Designing a nanobody against General stress protein 16U

The target is General stress protein 16U: MTISLAKGQKVDLTKTNPGLSKVVVGLGWDTNKYDGGHDFDLDSSVFLLDAAGKCASPNDFIFYNQLEGGNGSVVHSGDNLTGAGEGDDENVKVNLSAVPANIDKISFVITIHDAEARSQNFGQVSNAFVRIVNEETNEELIRYDLAEDFSIETAIIAGELYRHNGEWKFSAIGSGYQGGLARIATDYGLQVG

The binder starts as this nanobody, with each chain numbered sequentially: QVQLQESGGGLVQPGGSLRLSCAASGFDFGILHNSWVRQAPGEGREWVSSIIGPGGTTYYADSVKGRFTIARDNVKNTLYLLMDSLKSDDTAVYYCARLFPDGTVASWGQGTQVTVSS

The predicted pose of the binder on its target:
Amino acid sequence: MTISLAKGQKVDLTKTNPGLSKVVVGLGWDTNKYDGGHDFDLDSSVFLLDAAGKCASPNDFIFYNQLEGGNGSVVHSGDNLTGAGEGDDENVKVNLSAVPANIDKISFVITIHDAEARSQNFGQVSNAFVRIVNEETNEELIRYDLAEDFSIETAIIAGELYRHNGEWKFSAIGSGYQGGLARIATDYGLQVG
Amino acid sequence: QVQLQESGGGLVQPGGSLRLSCAASGFDFGILHNSWVRQAPGEGREWVSSIIGPGGTTYYADSVKGRFTIARDNVKNTLYLLMDSLKSDDTAVYYCARLFPDGTVASWGQGTQVTVSS
């Protein structure tokens, strides 16, 4: 049974699903075509964070040009150039039991590719969501549909997986960032200048 | 802090050529877009070219395709922009940059002036 989340809601994942380790984090969105007839090009990114909420190195930034992190425990599906299609536009596979102990949180981010150069923002994107699927059973466990208007933002933190008392939980975030990946990366301790 | 330092700019006649260099120190190389961005007087910033990934795939703005070549030397930790068939419209300050996939800037150089005039 899928748990539908509201912004700011946190839910148990491994505690309520004993034996769960392999999950697929699905990210999806719909786009409008207002930029002279061209489709929006969206990307997903993953940040692996320590207990202080920081990346230990640039290797903890996972995206289409760096597909693996966490010693292979976190694997990005790669770039979806069109963003078209049904269901998940991009997937991130996570083996929760294999995530290194120094990784406390895994943050899932959706961004508009070349947003500044194209004068685009999330006010032109709708129906963004994040969901968690048990890879072994193909059961959708958790879904968060971002209902908020991100009319000036170019990046969104959709949600986080995080450790709590020896278990994994999920937090629905839904926070928009006008400063894009540069701002998010700075907040996560990656040096940006 | 990682520093990016451009060089090789100058005054050149239309149709001429220049080679820009960007030296990087202490920066994690190869996970972000290694890019050239330019800014003409009174204009916003314009992305020019990027070289991406370990395979060195190159990308160019339409305005410079066929005239400019981006290259990277991982041994010298240096990014290059070879500019041929220069036009007055190419007059700008050229910055080397590290860009995130959404085009936001992770780091900038100080810039080097390129002036194309008769």

All structures and effects on binding below are computed, not measured.

What happens when the binder receives D102Y and A106M, both in CDR3?

Prediction: The pair is expected to reduce affinity. In the starting design, D102 hydrogen-bonds with the backbone of target D114, A115 and L181, while A106 pairs its backbone with target G193. The mutant cannot be placed reliably. Tyrosine may be too bulky for the aspartate's site, but either change could be responsible.

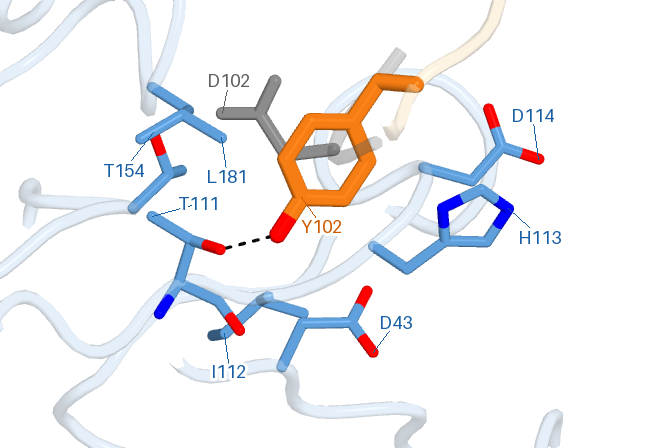
D102Y near target T111, D114 and L181, with the old side chain gray, the new one orange and target residues blue. Throughout, dashed lines are the polar contacts of just the one model drawn; the description keeps to bonds found in a majority of the models.

What does L32I do in the binder's CDR1?

Prediction: The change is predicted to be neutral, and the starting design stays. Leucine rests against target F61, whereas isoleucine meets target Y64, and binder P101 gains contact with target D43. Trading one aromatic partner for another appears to be an even exchange.

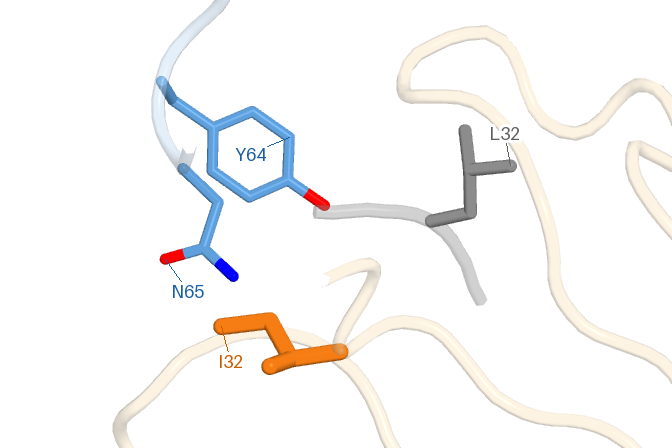
L32I beside target Y64 and N65, with the old binder laid onto the new pose.

How does the binder fare with G53N in CDR2 plus P101N and G103R in CDR3?

Prediction: The predicted effect is negative. Both glycines only graze the target, but P101 sits against target F63, Y64 and L181, and its backbone hydrogen-bonds to target H113. A polar asparagine may suit that largely hydrophobic patch poorly, though with three changes and no dependable structure the cause is uncertain.

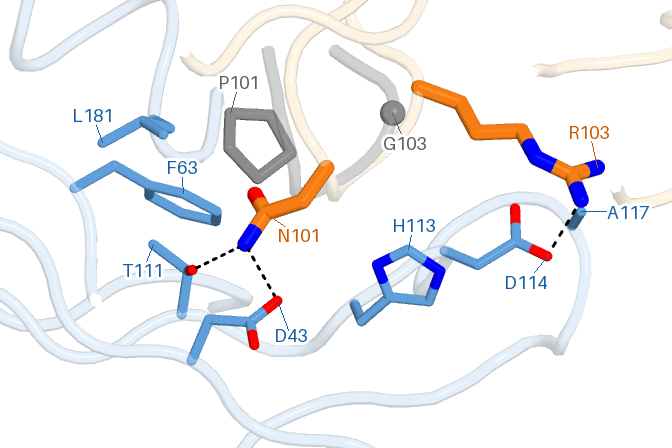
P101N and G103R with target F63, H113, D114 and L181.

What if the binder takes G53V in CDR2 and A106L in CDR3?

Prediction: Predicted affinity decreases. G53 lightly touches target N65, and A106 bonds to target G193 through backbone atoms, which needs no larger side chain. The added bulk may be hard to accommodate, but the calculation gives no reliable arrangement to check.

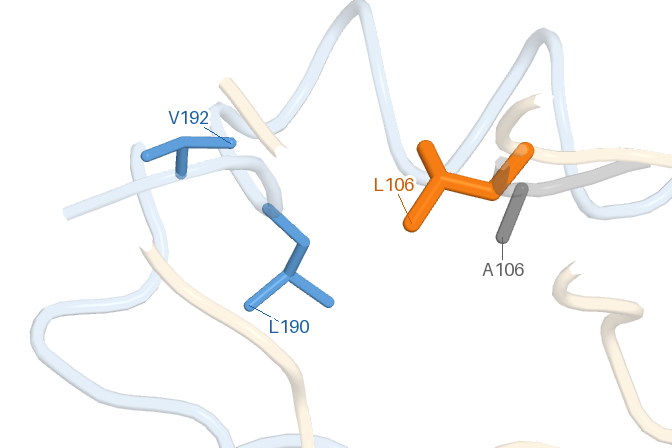
A106L near target L190 and V192.

What follows from H33D in the binder's CDR1?

Prediction: This change is expected to enhance affinity, and the mutant becomes the best design so far. Histidine lies against target Y64 and hydrogen-bonds to it, while the smaller aspartate hardly reaches it. The binder shifts, bringing its L4 against target G193 and its F27 against target F61 and L190, and giving up backbone bonds to target A115 and G193. The benefit may come from this repositioning more than from any contact made by aspartate itself.

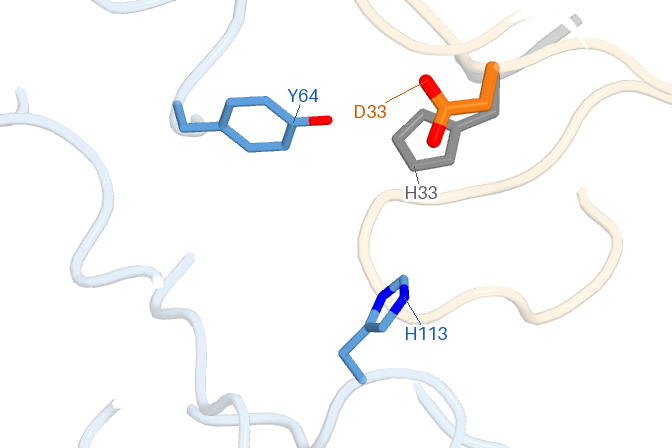
H33D beside target Y64 and H113.

With D33 in place, what do G56K in CDR2 and G103W in CDR3 do to the binder?

Prediction: Predicted affinity is about unchanged, and the pair is not kept. Position 56 has no lasting target contact with either side chain. Tryptophan lies against target H113 and D114, which glycine only brushed, but binder F27 loses its contact with target F61 and a backbone bond to target V192. These effects may cancel.

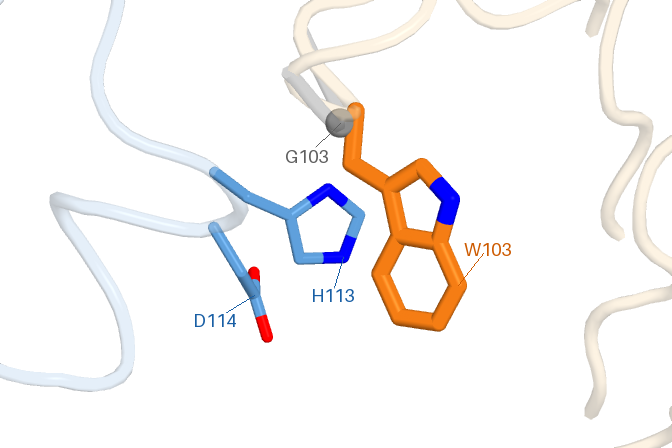
G103W beside target H113 and D114.

What about I31Q and D33L in the binder's CDR1, together with V105F in CDR3?

Prediction: The combination is strongly disfavored by the calculation. Beforehand, I31 contacts target F63 and bonds through its backbone to target N65, while D33 and V105 make only glancing contacts. No trustworthy complex emerges for the mutant. Placing polar glutamine beside an aromatic ring is one possible cost, inseparable here from the other changes.

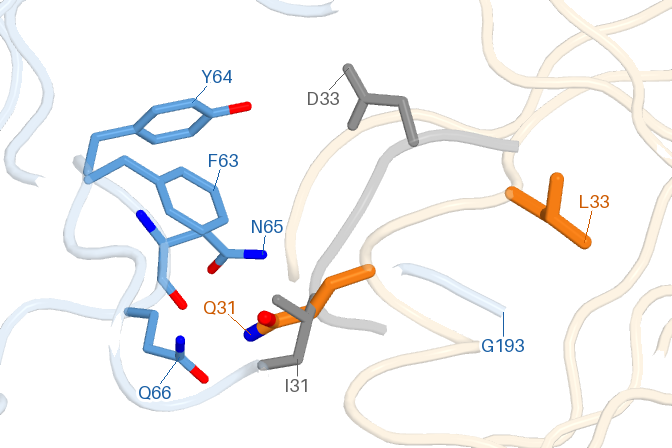
I31Q and D33L near target F63, Y64 and N65, with the mutant laid onto the earlier design's pose.

How does the binder respond to I52K and G53A in CDR2, combined with G103W in CDR3?

Prediction: The predicted effect is positive, and all three changes are carried forward. Positions 52 and 53 previously had no steady contact; now K52 brushes target Y64 and H113, and A53 brushes target Y64 and N65. W103 again covers target H113 and D114, while binder L4 and F27 lose the packing they gained earlier. Because G103W was part of a neutral pair before, the CDR2 changes may matter, alone or together with it.

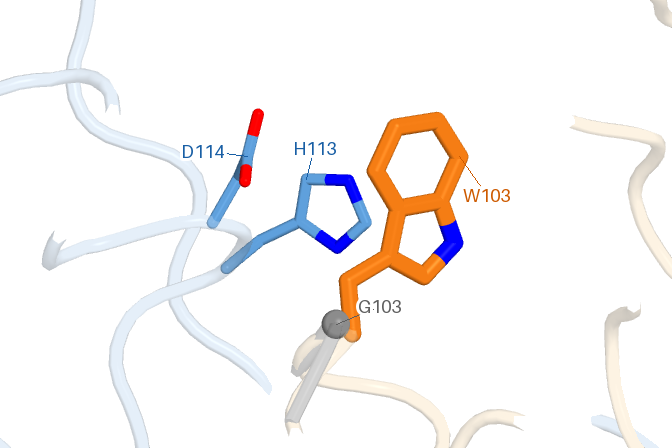
G103W with target residues H113 and D114.

What comes of D28G and D33E in the binder's CDR1, with P101I in CDR3?

Prediction: Predicted affinity falls sharply. All three original residues touch the target: D28 meets V192, D33 now hydrogen-bonds to Y64, and P101 nestles among F61, F63, Y64 and L181. The mutant's placement is unresolved. Glutamate keeps the charge and isoleucine stays nonpolar, so shape may matter, although removing the D28 side chain could also contribute.

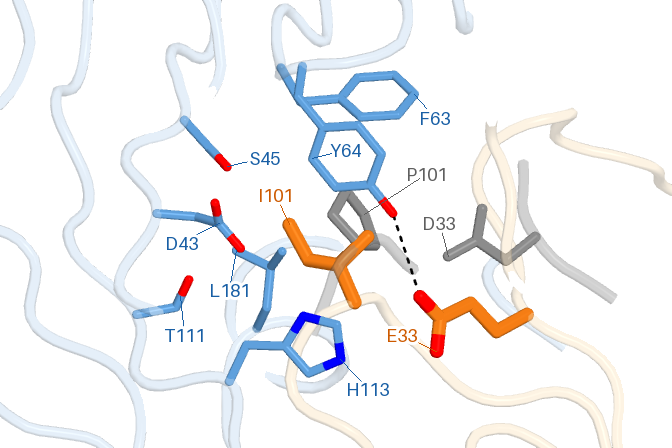
P101I and D33E near target F63, Y64, H113 and L181.

What is the effect of T104S and S107T in the binder's CDR3?

Prediction: The pair is predicted to be deleterious. Like threonine, S104 touches target A182 and hydrogen-bonds to its backbone. The hydrogen bond from position 107 moves from the backbone of target G193 to that of V192, and binder R98 picks up target G193. These similar contacts do not explain the decline.

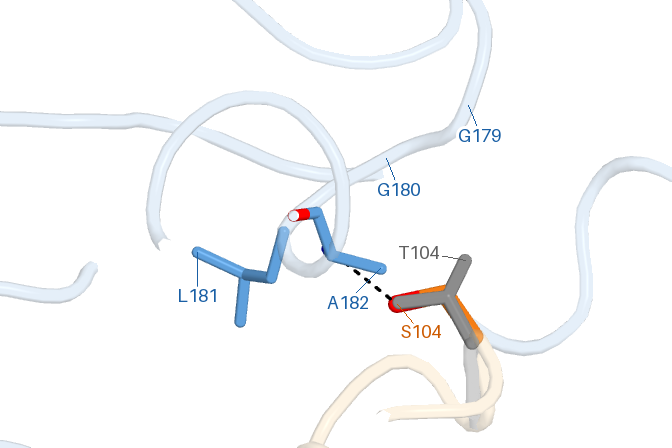
T104S beside target G179, G180, L181 and A182.

How do R98L and P101V, both in CDR3, affect the binder?

Prediction: They are expected to reduce affinity. Position 98 only skims target V192 in either form. V101 keeps contact with target Y64 and the backbone bond to H113, and reaches target D43, but lacks proline's contacts with target F61, F63 and L181. That lost hydrophobic packing is a plausible cause, despite a new contact between binder A106 and target V192, though R98L may share the blame.

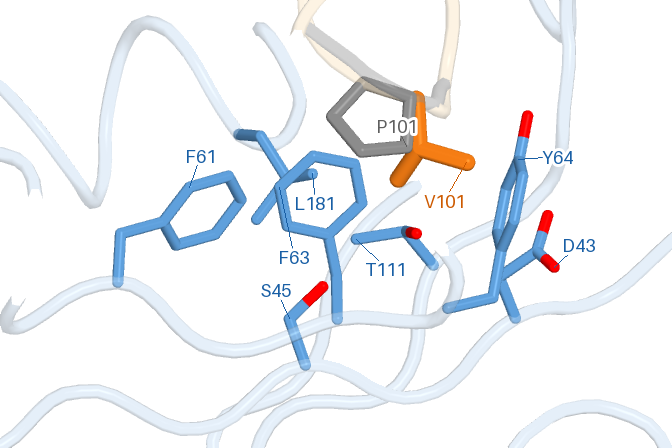
P101V among target D43, F61, F63, Y64 and L181.

What if L32V in the binder's CDR1 is combined with R98G and D102S in CDR3?

Prediction: The predicted effect is strongly negative. In the best design so far, L32 rests on target V192 and R98 grazes it. D102 fits against target T111 and L181 and hydrogen-bonds with the backbone of target D114 and L181. Short, uncharged serine may be a poor substitute there, but the mutant has no reliable structure and the changes are not separated.

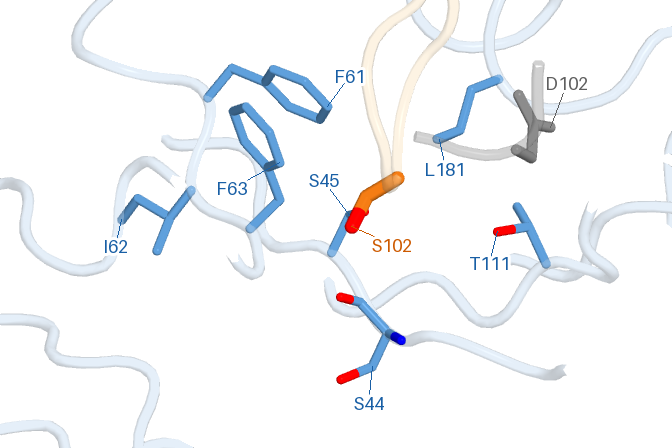
D102S near target F61, T111 and L181, with the mutant laid onto the earlier design's pose.

What do D28M in CDR1 and P101T in CDR3 mean for the binder?

Prediction: A large decrease in affinity is expected. M28 keeps the contact with target V192 and adds target P58, and binder A106 also reaches V192. T101 retains target F63, Y64 and the backbone bond to H113, but loses target F61 and L181. Valine lost those two as well, which suggests that proline's ring fits this patch especially well, although neither replacement is tested alone.

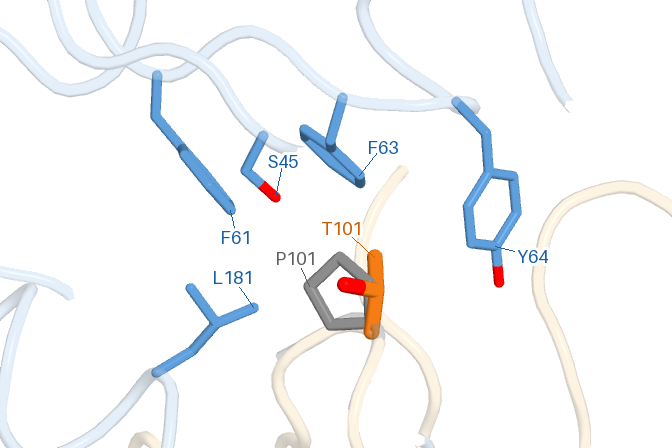
P101T among target F61, F63, Y64 and L181.

What happens with K52R in the binder's CDR2?

Prediction: The calculation shows no clear preference, so lysine stays. Arginine lies against target Y64 and hydrogen-bonds to it, where lysine only brushes target Y64 and H113. The cost of ordering and desolvating a long, charged side chain may offset the added contact.

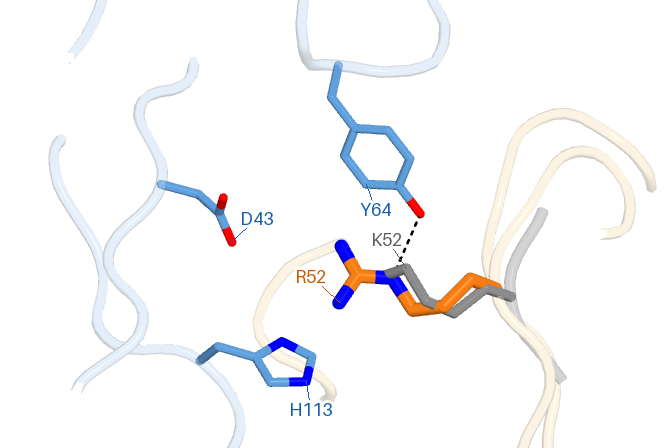
K52R near target D43, Y64 and H113.

How does the binder fare with I31V and D33S in CDR1, plus D102I in CDR3?

Prediction: This mutant is predicted to be highly deleterious. The changes alter I31, which touches target F63 and Q66, D33, which hydrogen-bonds to target Y64, and D102. An isoleucine side chain cannot reproduce the bond from D102 to the backbone of target L181. That loss may contribute, but no credible complex is available to show it.

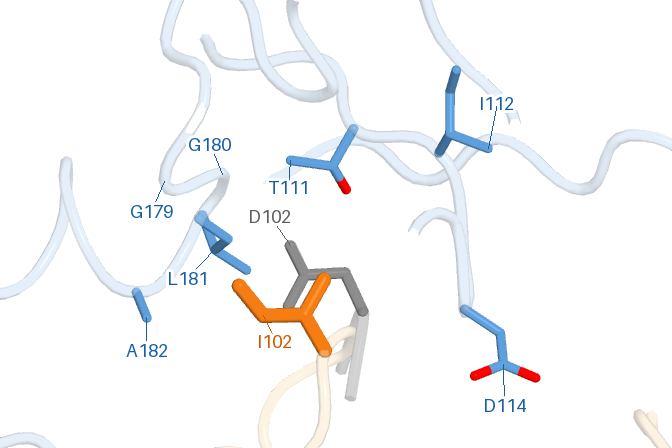
D102I near target T111, D114, G180 and L181.

What does W103K do in the binder's CDR3?

Prediction: Predicted affinity decreases. Lysine still contacts target H113 and D114 and even forms a salt bridge with D114. Elsewhere, binder A53 replaces binder G30 in bonding to target N65, and binder R98 engages target G193. Tryptophan's broad ring seems to be worth more here than a charge pair, which must compete with water.

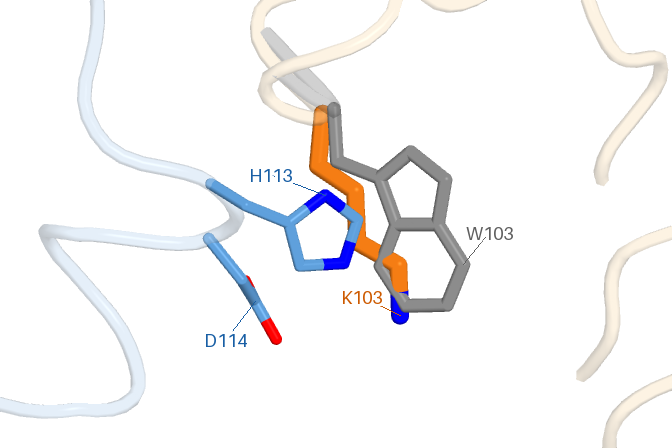
W103K beside target H113 and D114.

What about N34M in the binder's CDR1?

Prediction: The change is disfavored by the calculation. Neither side chain holds a steady target contact, so the effect is probably indirect, perhaps through loop shape. Binder G30, L32 and S107 lose their respective contacts with target N65, V192 and G193, while new contacts form with target Q191 and between binder A106 and target G193.

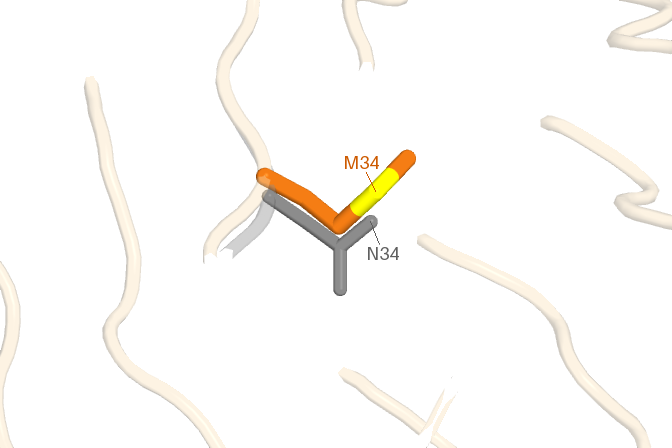
N34M, with no target residue close enough to be drawn.

What results from G56K in the binder's CDR2 together with F100Y in CDR3?

Prediction: The pair is predicted to be beneficial, and both changes are kept. Position 56 again makes no steady contact. Tyrosine preserves phenylalanine's packing against target F61, L181, A182 and A185 and meets target V192 in place of L190, while binder K52 settles against target Y64. Its location makes F100Y the likelier contributor, but neither change is tested alone.

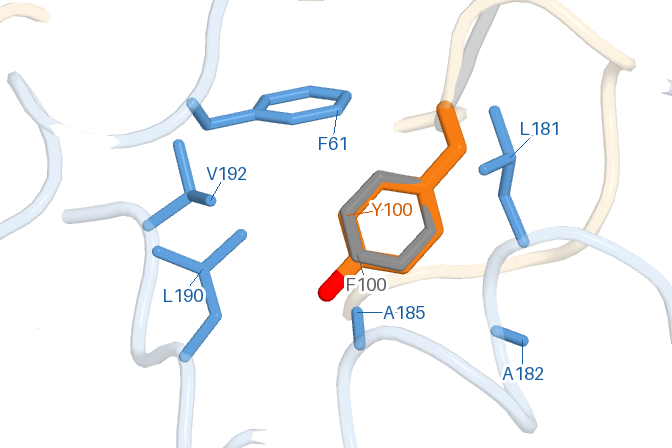
F100Y among target F61, L181, A182, A185, L190 and V192.

The best design overall carries H33D, I52K, G53A, G56K, F100Y and G103W. The calculation favors it far above the starting design, with moderate confidence in the modelled interface.

Its sequence is: QVQLQESGGGLVQPGGSLRLSCAASGFDFGILDNSWVRQAPGEGREWVSSIKAPGKTTYYADSVKGRFTIARDNVKNTLYLLMDSLKSDDTAVYYCARLYPDWTVASWGQGTQVTVSS

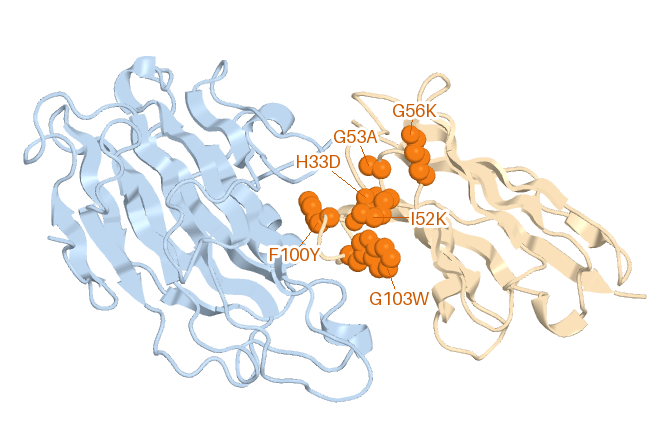
The whole final complex, with the target pale blue, the binder pale orange and side chains that differ from the start as orange spheres.

Against this target, the predictions favor an interface centered on the binder's CDR3. An aromatic ring at 100 covers the hydrophobic surface around target F61, L181, A182 and A185, and proline at 101 fits against target F61, F63, Y64 and L181. Aspartate at 102 and threonine at 104 hydrogen-bond to the target backbone at L181 and A182, respectively. At 103, tryptophan is preferred to lysine beside target H113 and D114.

The other loops support this core. Aliphatic residues at binder 31 and 32 meet target F63, and aspartate is favored over histidine at 33, beside target Y64. Lysine or arginine serves at binder 52, with a small alanine at 53 near target Y64 and N65.

The predictions argue against replacing binder P101 or D102: every mutant that does so is disfavored, though each also carries other changes. They also discourage methionine at binder 34 and, less certainly, larger side chains at 106. An extra hydrogen bond or salt bridge is not by itself a reason to expect higher affinity.